# Refining a minibinder against a Sulfobacillus transposase

The target was an IS3/IS911 family transposase from Sulfobacillus, possibly just one domain of it.

Target sequence: MIPMSQTYAPEFKQQVVREVRETGNAALVARQHQLNPSMVRRWVREALTAEYPDPQALSLAEENVRLKRLLAERDLQIAMLQDFLRKKGMRW

The starting minibinder, 90 residues long: MTEKEALELLRKELKERKEIADRVKRNAKDPKYKKLADEIERELDSLISRLESLMSSSGESPSDRDKEIKELIRRLDRAPDQLVSIVFSM

Predicted starting complex, target first:
């Protein structure tokens, strides 16, 4: 649910953006702060656009964020799949 | 998790990596990095094709199916390192 106030302190927005850039996971950060995920993604895009005015550099900065999420989630994904193999009697 | 669930997870994760490779390919300015991203995307397409073949077939022995699944998981584990090497080099 969107809060009644549509205004957020700049320091709070900066913190949320930092958390997304560090984790790569806007949906998770939005849930943790009870914020709308689309709004959080917009804040991140605005911050990256200000930092990277060249469109190709901006696109690659966005891919960097996505790769951070992928790296953070890789071990869990592989552990789940390794558990499947273990239950079939296979070694990893 | 069931085999069906494992195959669906593999498909989801391989497609996500392919989408990243495609966007890196389209946006890299240096032809060297465009070529590397294209090569990674083509490898991911091959892995997705192998996965889809496995999902649609029923004739293999359980041991042969499990060996193929293991190889696909091993390749999934490697793919992020290849993408990171391109993006962080730019």
């Amino acid at each position: 649910m969107i809060p009644m106030s549509q205004t957020y302190a700049p320091e709070f927005k900066q913190q949320v953006v930092r958390e997304v850039r560090e984790t790569g996971n806007a949906a998770l950060v939005a849930r943790q702060h009870q914020l709308n995920p689309s709004m959080v993604r917009r804040w991140v895009r605005e911050a990256l656009t200000a930092e990277y005015p060249d469109p190709q550099a901006l696109s690659l900065a966005e891919e960097n964020v996505r790769l951070k999420r992928l790296l953070a989630e890789r071990d869990l994904q592989i552990a789940m799949l390794q558990d499947f193999l273990r239950k079939k009697g296979m070694r990893w | 998790m069931t085999e069906k669930e494992a195959l669906e997870l593999l498909r989801k994760e391989l497609k996500e990596r392919k989408e990243i490779a495609d966007r890196v390919k389209r946006n890299a300015k240096d032809p060297k990095y465009k070529k590397l991203a294209d090569e990674i995307e083509r490898e991911l397409d091959s892995l997705i094709s192998r996965l889809e073949s496995l999902m649609s077939s029923s004739g293999e022995s359980p041991s042969d199916r499990d060996k193929e699944i293991k190889e696909l998981i091993r390749r999934l584990d490697r793919a992020p390192d290849q993408l990171v090497s391109i993006v962080f080099s730019m």

The site ran along a helical stretch of the target, roughly L60 to K88, and into a loop bearing M90, R91 and W92. It mixed hydrophobic side chains, including L67, L71, I78, L81 and L85, with charged ones such as E63, R74, D75 and K88. The binder faced it mainly with helices 1 and 3.

Each trial altered the best design so far, called the incumbent, and was compared with it. All structures and binding effects here are a model's predictions, presumably reasonable but not measured.

## Trial 1: L83Y

The binder with L83Y was predicted to bind less avidly than the incumbent. On binder helix 3, L83 had rested against target L67. With tyrosine, no reliable bound arrangement emerged, so there were no new contacts to inspect. A larger ring with a polar tip may have fitted poorly beside the target leucine.

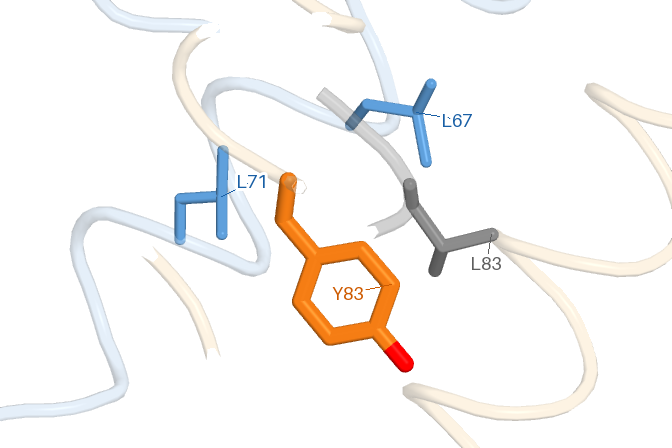
L83Y near target L67 and L71, with the old side chain gray, the new one orange and target residues blue. These views use one predicted model apiece and draw its polar contacts as dashes; the text counts only contacts that most of the models share.

## Trial 2: N27A

The N27A variant's predicted binding underperformed the incumbent's. N27, on binder helix 1, had hydrogen-bonded to target S59 and touched both S59 and L60. Alanine's side chain cannot form hydrogen bonds, which may explain the setback, although the variant's placement was too uncertain to tell.

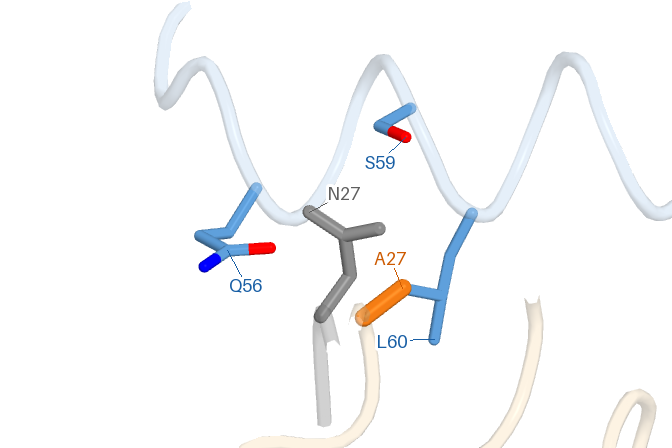
N27A beside target Q56, S59 and L60.

## Trial 3: L9F

For L9F, the computed call was far worse. L9, on binder helix 1, had nestled against target M80 and L81, whereas the variant found no dependable position. Phenylalanine is also hydrophobic, so the likelier problem was the size and shape of its rigid ring.

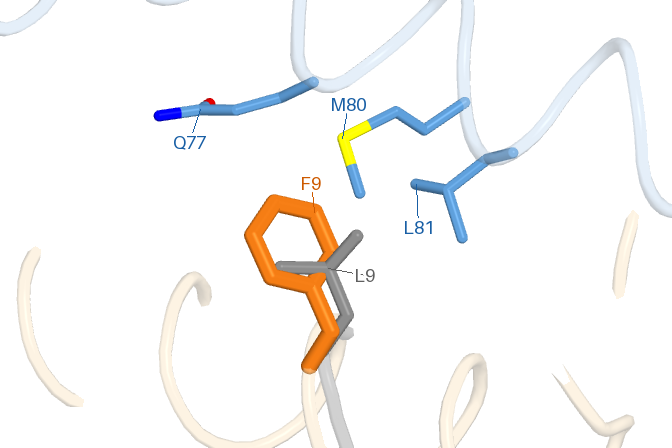
L9F overlaid on the earlier pose, with target Q77, M80 and L81.

## Trial 4: K70E

With K70E, the binder was expected to hold the target less tightly than the incumbent. K70, on binder helix 3, had lain against target L85, M90 and W92 while hydrogen-bonding to the backbone of target R91. The variant's complex was uncertain. Glutamate is shorter and ordinarily cannot donate a hydrogen bond, so it probably filled neither role well.

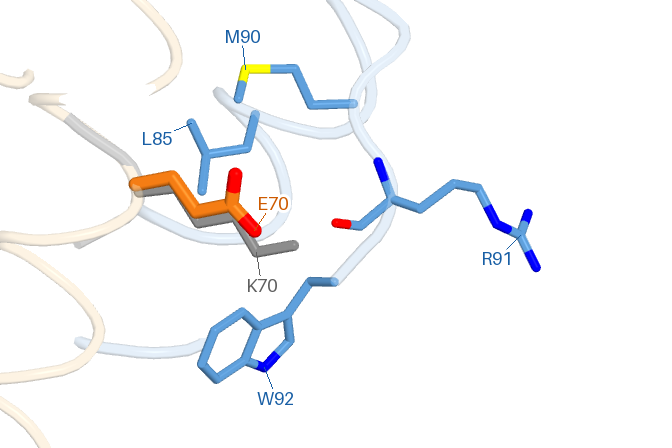
K70E among target L85, M90, R91 and W92.

## Trial 5: A28F

The A28F variant fell short of the incumbent in modelled binding. A28 sat in a binder loop and only grazed target L60. Phenylalanine offers more hydrophobic surface, but no trustworthy complex resulted, and so faint an original contact did not explain why.

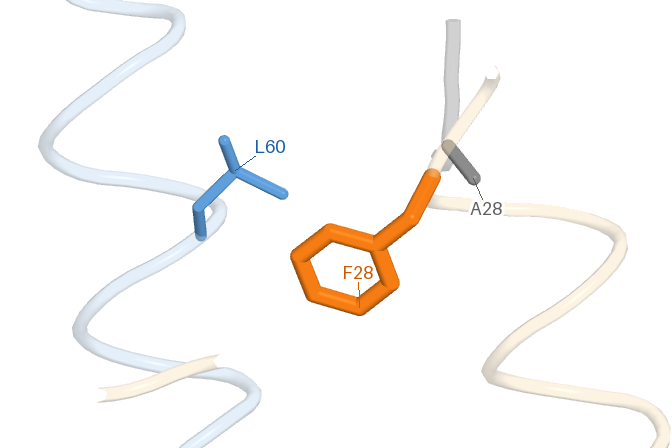
A28F next to target L60.

## Trial 6: E3F, E16D, D66L and V87I

For E3F, E16D, D66L and V87I together, the prediction was far worse. On binder helix 1, E3 had touched target F84, and E16 had skimmed target R69 and L70. On helix 3, D66 had contacted target M90 and formed a salt bridge with target K88, while V87 had met target N64 and L67. The variant could not be placed reliably, and no single change could be blamed.

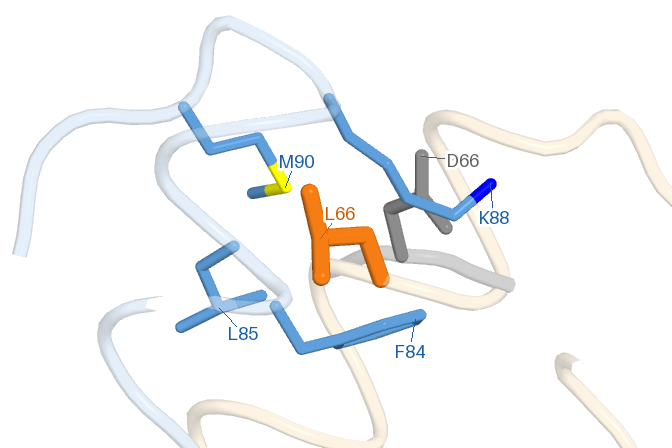
D66L overlaid on the earlier pose, with target F84, L85, K88 and M90.

## Trial 7: K70R

The binder with K70R was predicted to bind less avidly than the incumbent. Arginine preserved the charge, yet lysine's contacts with target L85, M90, R91 and W92 gave way to an unresolved interface. Since glutamate had also fared poorly, shape and fit probably mattered here beyond charge alone.

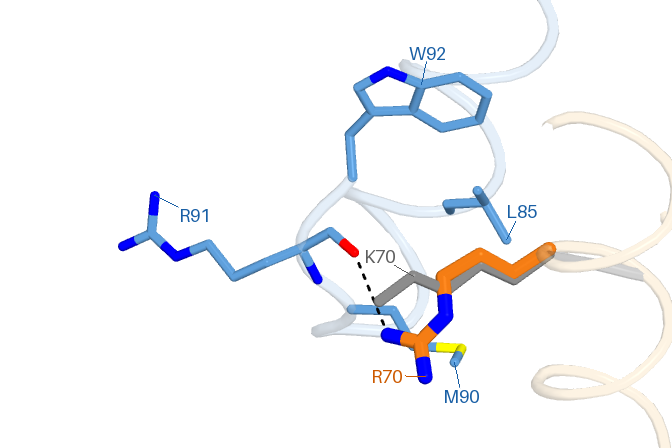
K70R among target L85, M90, R91 and W92.

## Trial 8: E3N, L10I, L83F and V87A

The variant with E3N, L10I, L83F and V87A greatly underperformed the incumbent in predicted binding. Binder E3 and L10 had met target F84 and L81, respectively, while binder L83 and V87 both leaned on target L67. No credible pose emerged. Reshaping the packing at both ends of the interface may have been too disruptive, but the individual effects were inseparable. The starting design remained the incumbent.

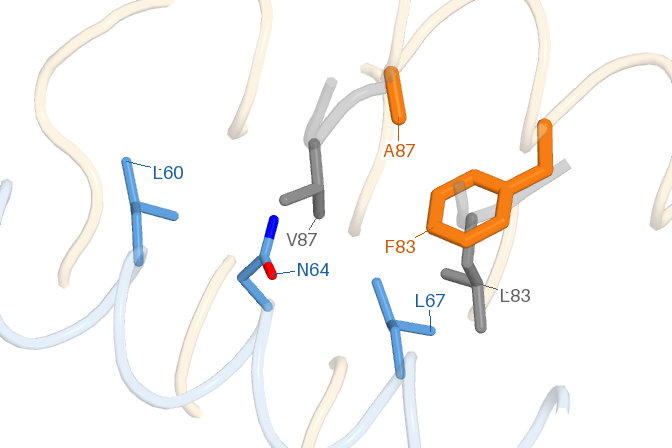
V87A and L83F overlaid on the earlier pose, with target L60, N64 and L67.

## Trial 9: P80N

For P80N, the computed call was better. Within binder helix 3, P80 had touched target L70 and R74. Asparagine met target I78 instead, and the pose shifted. Binder E13 traded its hydrogen bond to target Q77 for a salt bridge with target R74, although binder K12 also brought a like charge near that arginine, and binder I20 lost touch with target L67.

Proline lacks the backbone amide hydrogen that helices use, so replacing it may have let helix 3 settle differently. P80N was carried forward.

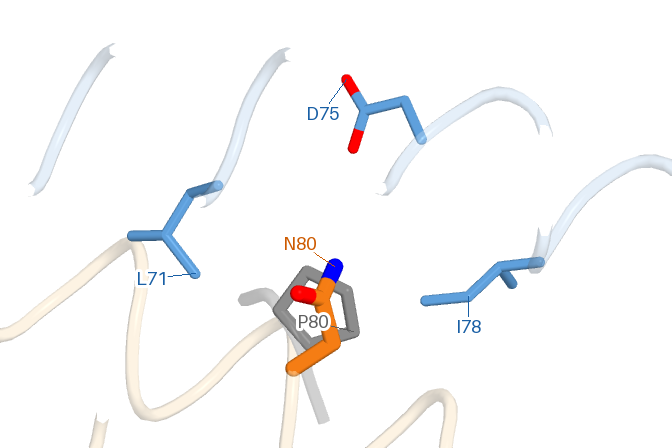
P80N with the old binder overlaid on the new pose, near target L71, D75 and I78.

## Trial 10: P62E, K70F, I73V and D77K

The binder with P62E, K70F, I73V and D77K was expected to bind more avidly than the incumbent. All four lay on helix 3. Where P62 had no steady partner, E62 formed a salt bridge with target K88. F70 gave up lysine's hydrogen bond to the target R91 backbone but lay against target L85, M90, R91 and W92. V73 kept isoleucine's contacts with target L81, L85 and W92. K77 stayed against target I78 but lost aspartate's contact and hydrogen bond with target W92.

An aromatic ring plausibly suited the largely hydrophobic patch at binder position 70 better than the charged residues tried there, though no change was isolated. All four were carried forward.

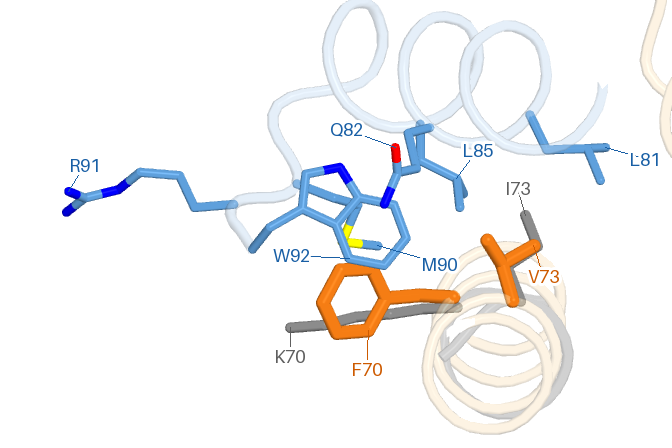
K70F and I73V with target L81, Q82, L85, M90, R91 and W92.

## Trial 11: D66E

The D66E variant's predicted binding paralleled the incumbent's. On binder helix 3, either acid touched target K88 and formed a salt bridge with it, suggesting that the flexible lysine accommodated both lengths. Binder E3 regained contact with target F84, without evident benefit. The incumbent kept D66.

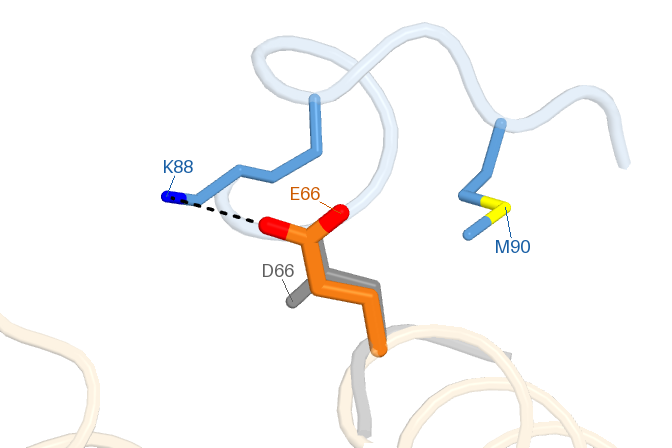
D66E beside target K88 and M90.

## Trial 12: E62D

For E62D, the computed call was no real difference. The shorter acid on binder helix 3 lost the salt bridge to target K88 and found no steady replacement. That bridge therefore seemed dispensable, perhaps because binder D66 already paired with the same lysine. The incumbent kept E62.

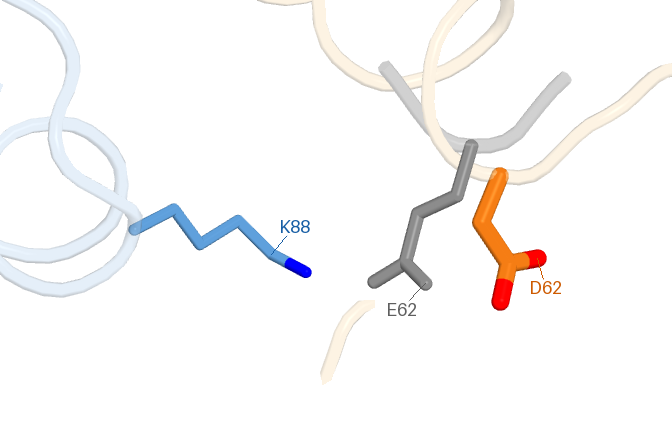
E62D near target K88.

## Trial 13: T2F, K12W, K67Y and K77L

With T2F, K12W, K67Y and K77L, the binder was predicted to bind far less avidly than the incumbent. Binder T2, in a loop, and K67, on helix 3, had only brushed target F84 and M90, respectively. Binder K12 had sat near the like charge of target R74, and binder K77 against target I78. The variant had no well-defined placement, leaving the cause unclear, but added hydrophobic bulk was evidently no guarantee of a better fit.

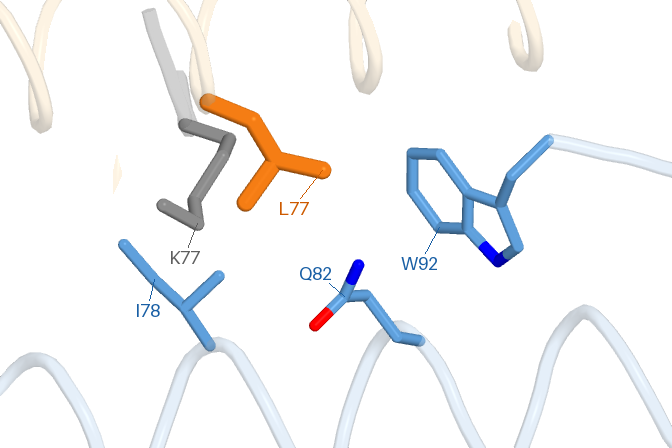
K77L with target I78, Q82 and W92.

## Trial 14: V73A

The V73A variant roughly matched the incumbent in modelled binding. On binder helix 3, valine had reached target L81, L85 and W92, while alanine reached only W92. New contacts from binder D66 to target M90 and from binder K77 to target W92 may have compensated. Valine was retained.

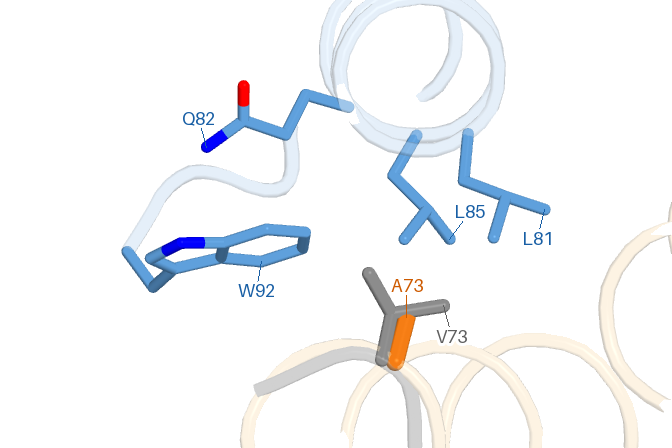
V73A facing target L81, Q82, L85 and W92.

## Trial 15: E13L

For E13L, the prediction was worse. E13, on binder helix 1, had formed a salt bridge with target R74 and touched target Q77. Leucine contacted target R74, Q77 and I78 but offered no charge. Binder E16 took up a bridge to that arginine, while binder R17 lost its hydrogen bond to the arginine's backbone. The new arrangement apparently did not repay the loss of the original acid, and E13 stayed.

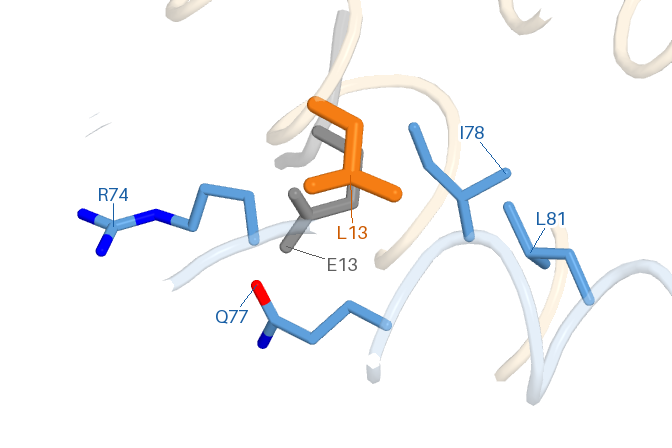
E13L with target R74, Q77, I78 and L81.

## Trial 16: D66L

The binder with D66L was expected to bind about as avidly as the incumbent. Leucine on helix 3 gave up the salt bridge to target K88 but still touched that residue and also reached target F84. Hydrophobic contact seemingly balanced the lost charge pair. This change had been part of trial 6, on an earlier design, a reminder that a poor group result need not condemn every member. The incumbent stood.

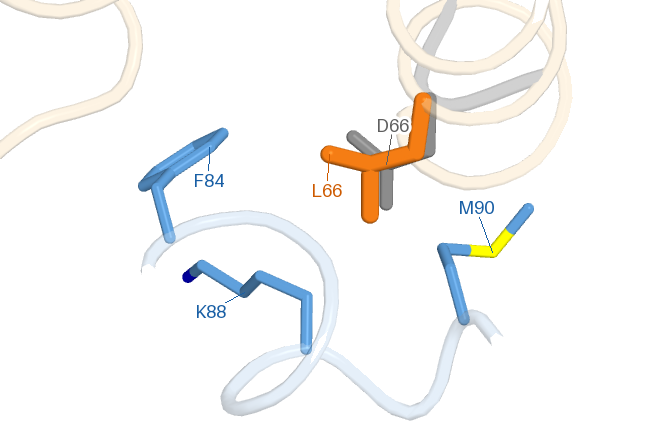
D66L beside target F84, K88 and M90.

## Trial 17: K77Q

The K77Q variant's computed binding was on a par with the incumbent's. On binder helix 3, lysine's contact with target I78 was exchanged for a hydrogen bond to target Q82. Losses elsewhere, including binder N27's hydrogen bond to the target L60 backbone, may have offset the gain. The incumbent kept K77.

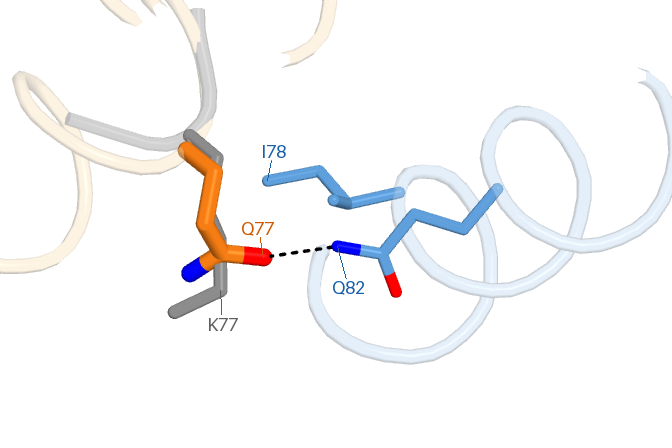
K77Q near target I78 and Q82.

## Trial 18: I20D

For I20D, the computed call was far worse. I20, on binder helix 1, had sat against target L70 and L71. Aspartate kept the L71 contact and formed a salt bridge with target R74, as did binder E16, while binder E13 lost its own. Putting a charge against leucines probably cost more in lost packing and hydration than the new bridges returned. Isoleucine stayed.

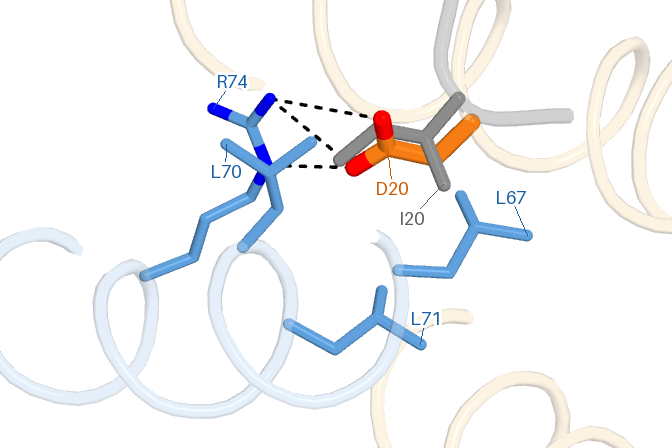
I20D among target L67, L70, L71 and R74.

## Trial 19: R17D

The binder with R17D was predicted to bind more avidly than the incumbent. R17, on binder helix 1, had touched target R74 and I78 and hydrogen-bonded to the R74 backbone, but it also held two positive charges close together. Aspartate simply rested against target R74, without a salt bridge. Binder E13 and I20 gained packing against that arginine, and binder K77 paired with target D75, while binder L9 lost target Q77 and M80. Relief of repulsion was a plausible reason for the gain, and R17D was kept.

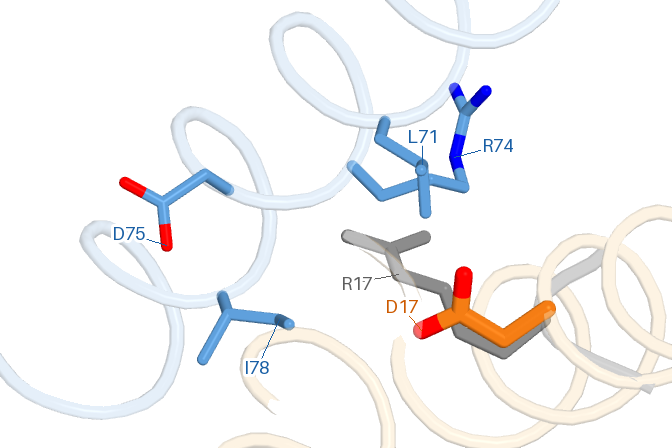
R17D with target L71, R74, D75 and I78.

## The resulting design

The best design overall carried R17D, P62E, K70F, I73V, D77K and P80N. It was predicted to bind far better than the start, with a confidently modelled interface.

Final sequence: MTEKEALELLRKELKEDKEIADRVKRNAKDPKYKKLADEIERELDSLISRLESLMSSSGESESDRDKEIFELVRRLKRANDQLVSIVFSM

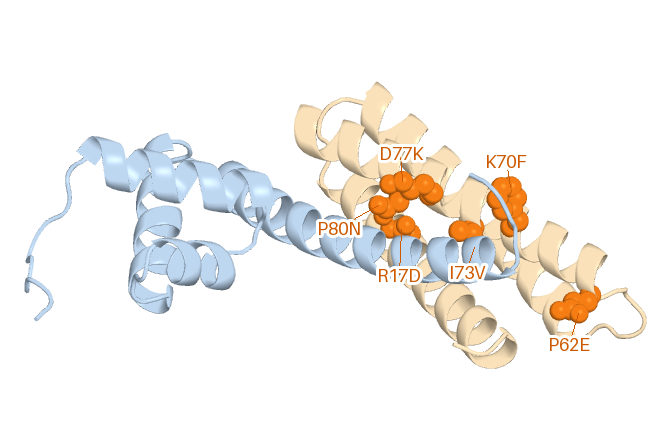
The whole final complex, with the target pale blue, the binder pale orange and side chains that differ from the start as orange spheres.

## What this target wants from a binder

The predictions favored aliphatic side chains along the target's hydrophobic stripe: binder L9 and L10 against target L81, binder I20 against target L70 and L71, and binder L83, V84 and V87 around target L71. At the target's M90 to W92 loop, they favored a combination that included phenylalanine at binder position 70. Asparagine was preferred to alanine at binder position 27 and to proline at 80.

Around target R74, they favored acids at binder positions 13 and 17. Binder positions 62, 66, 73 and 77 were more forgiving, each tolerating at least one single change with little predicted effect.

The models argued against an acid at binder position 20, glutamate or arginine at 70, and the aromatic rings tried singly at 9, 28 and 83. Overall, they favored well-fitted hydrophobic side chains along the stripe, with complementary charges beside it.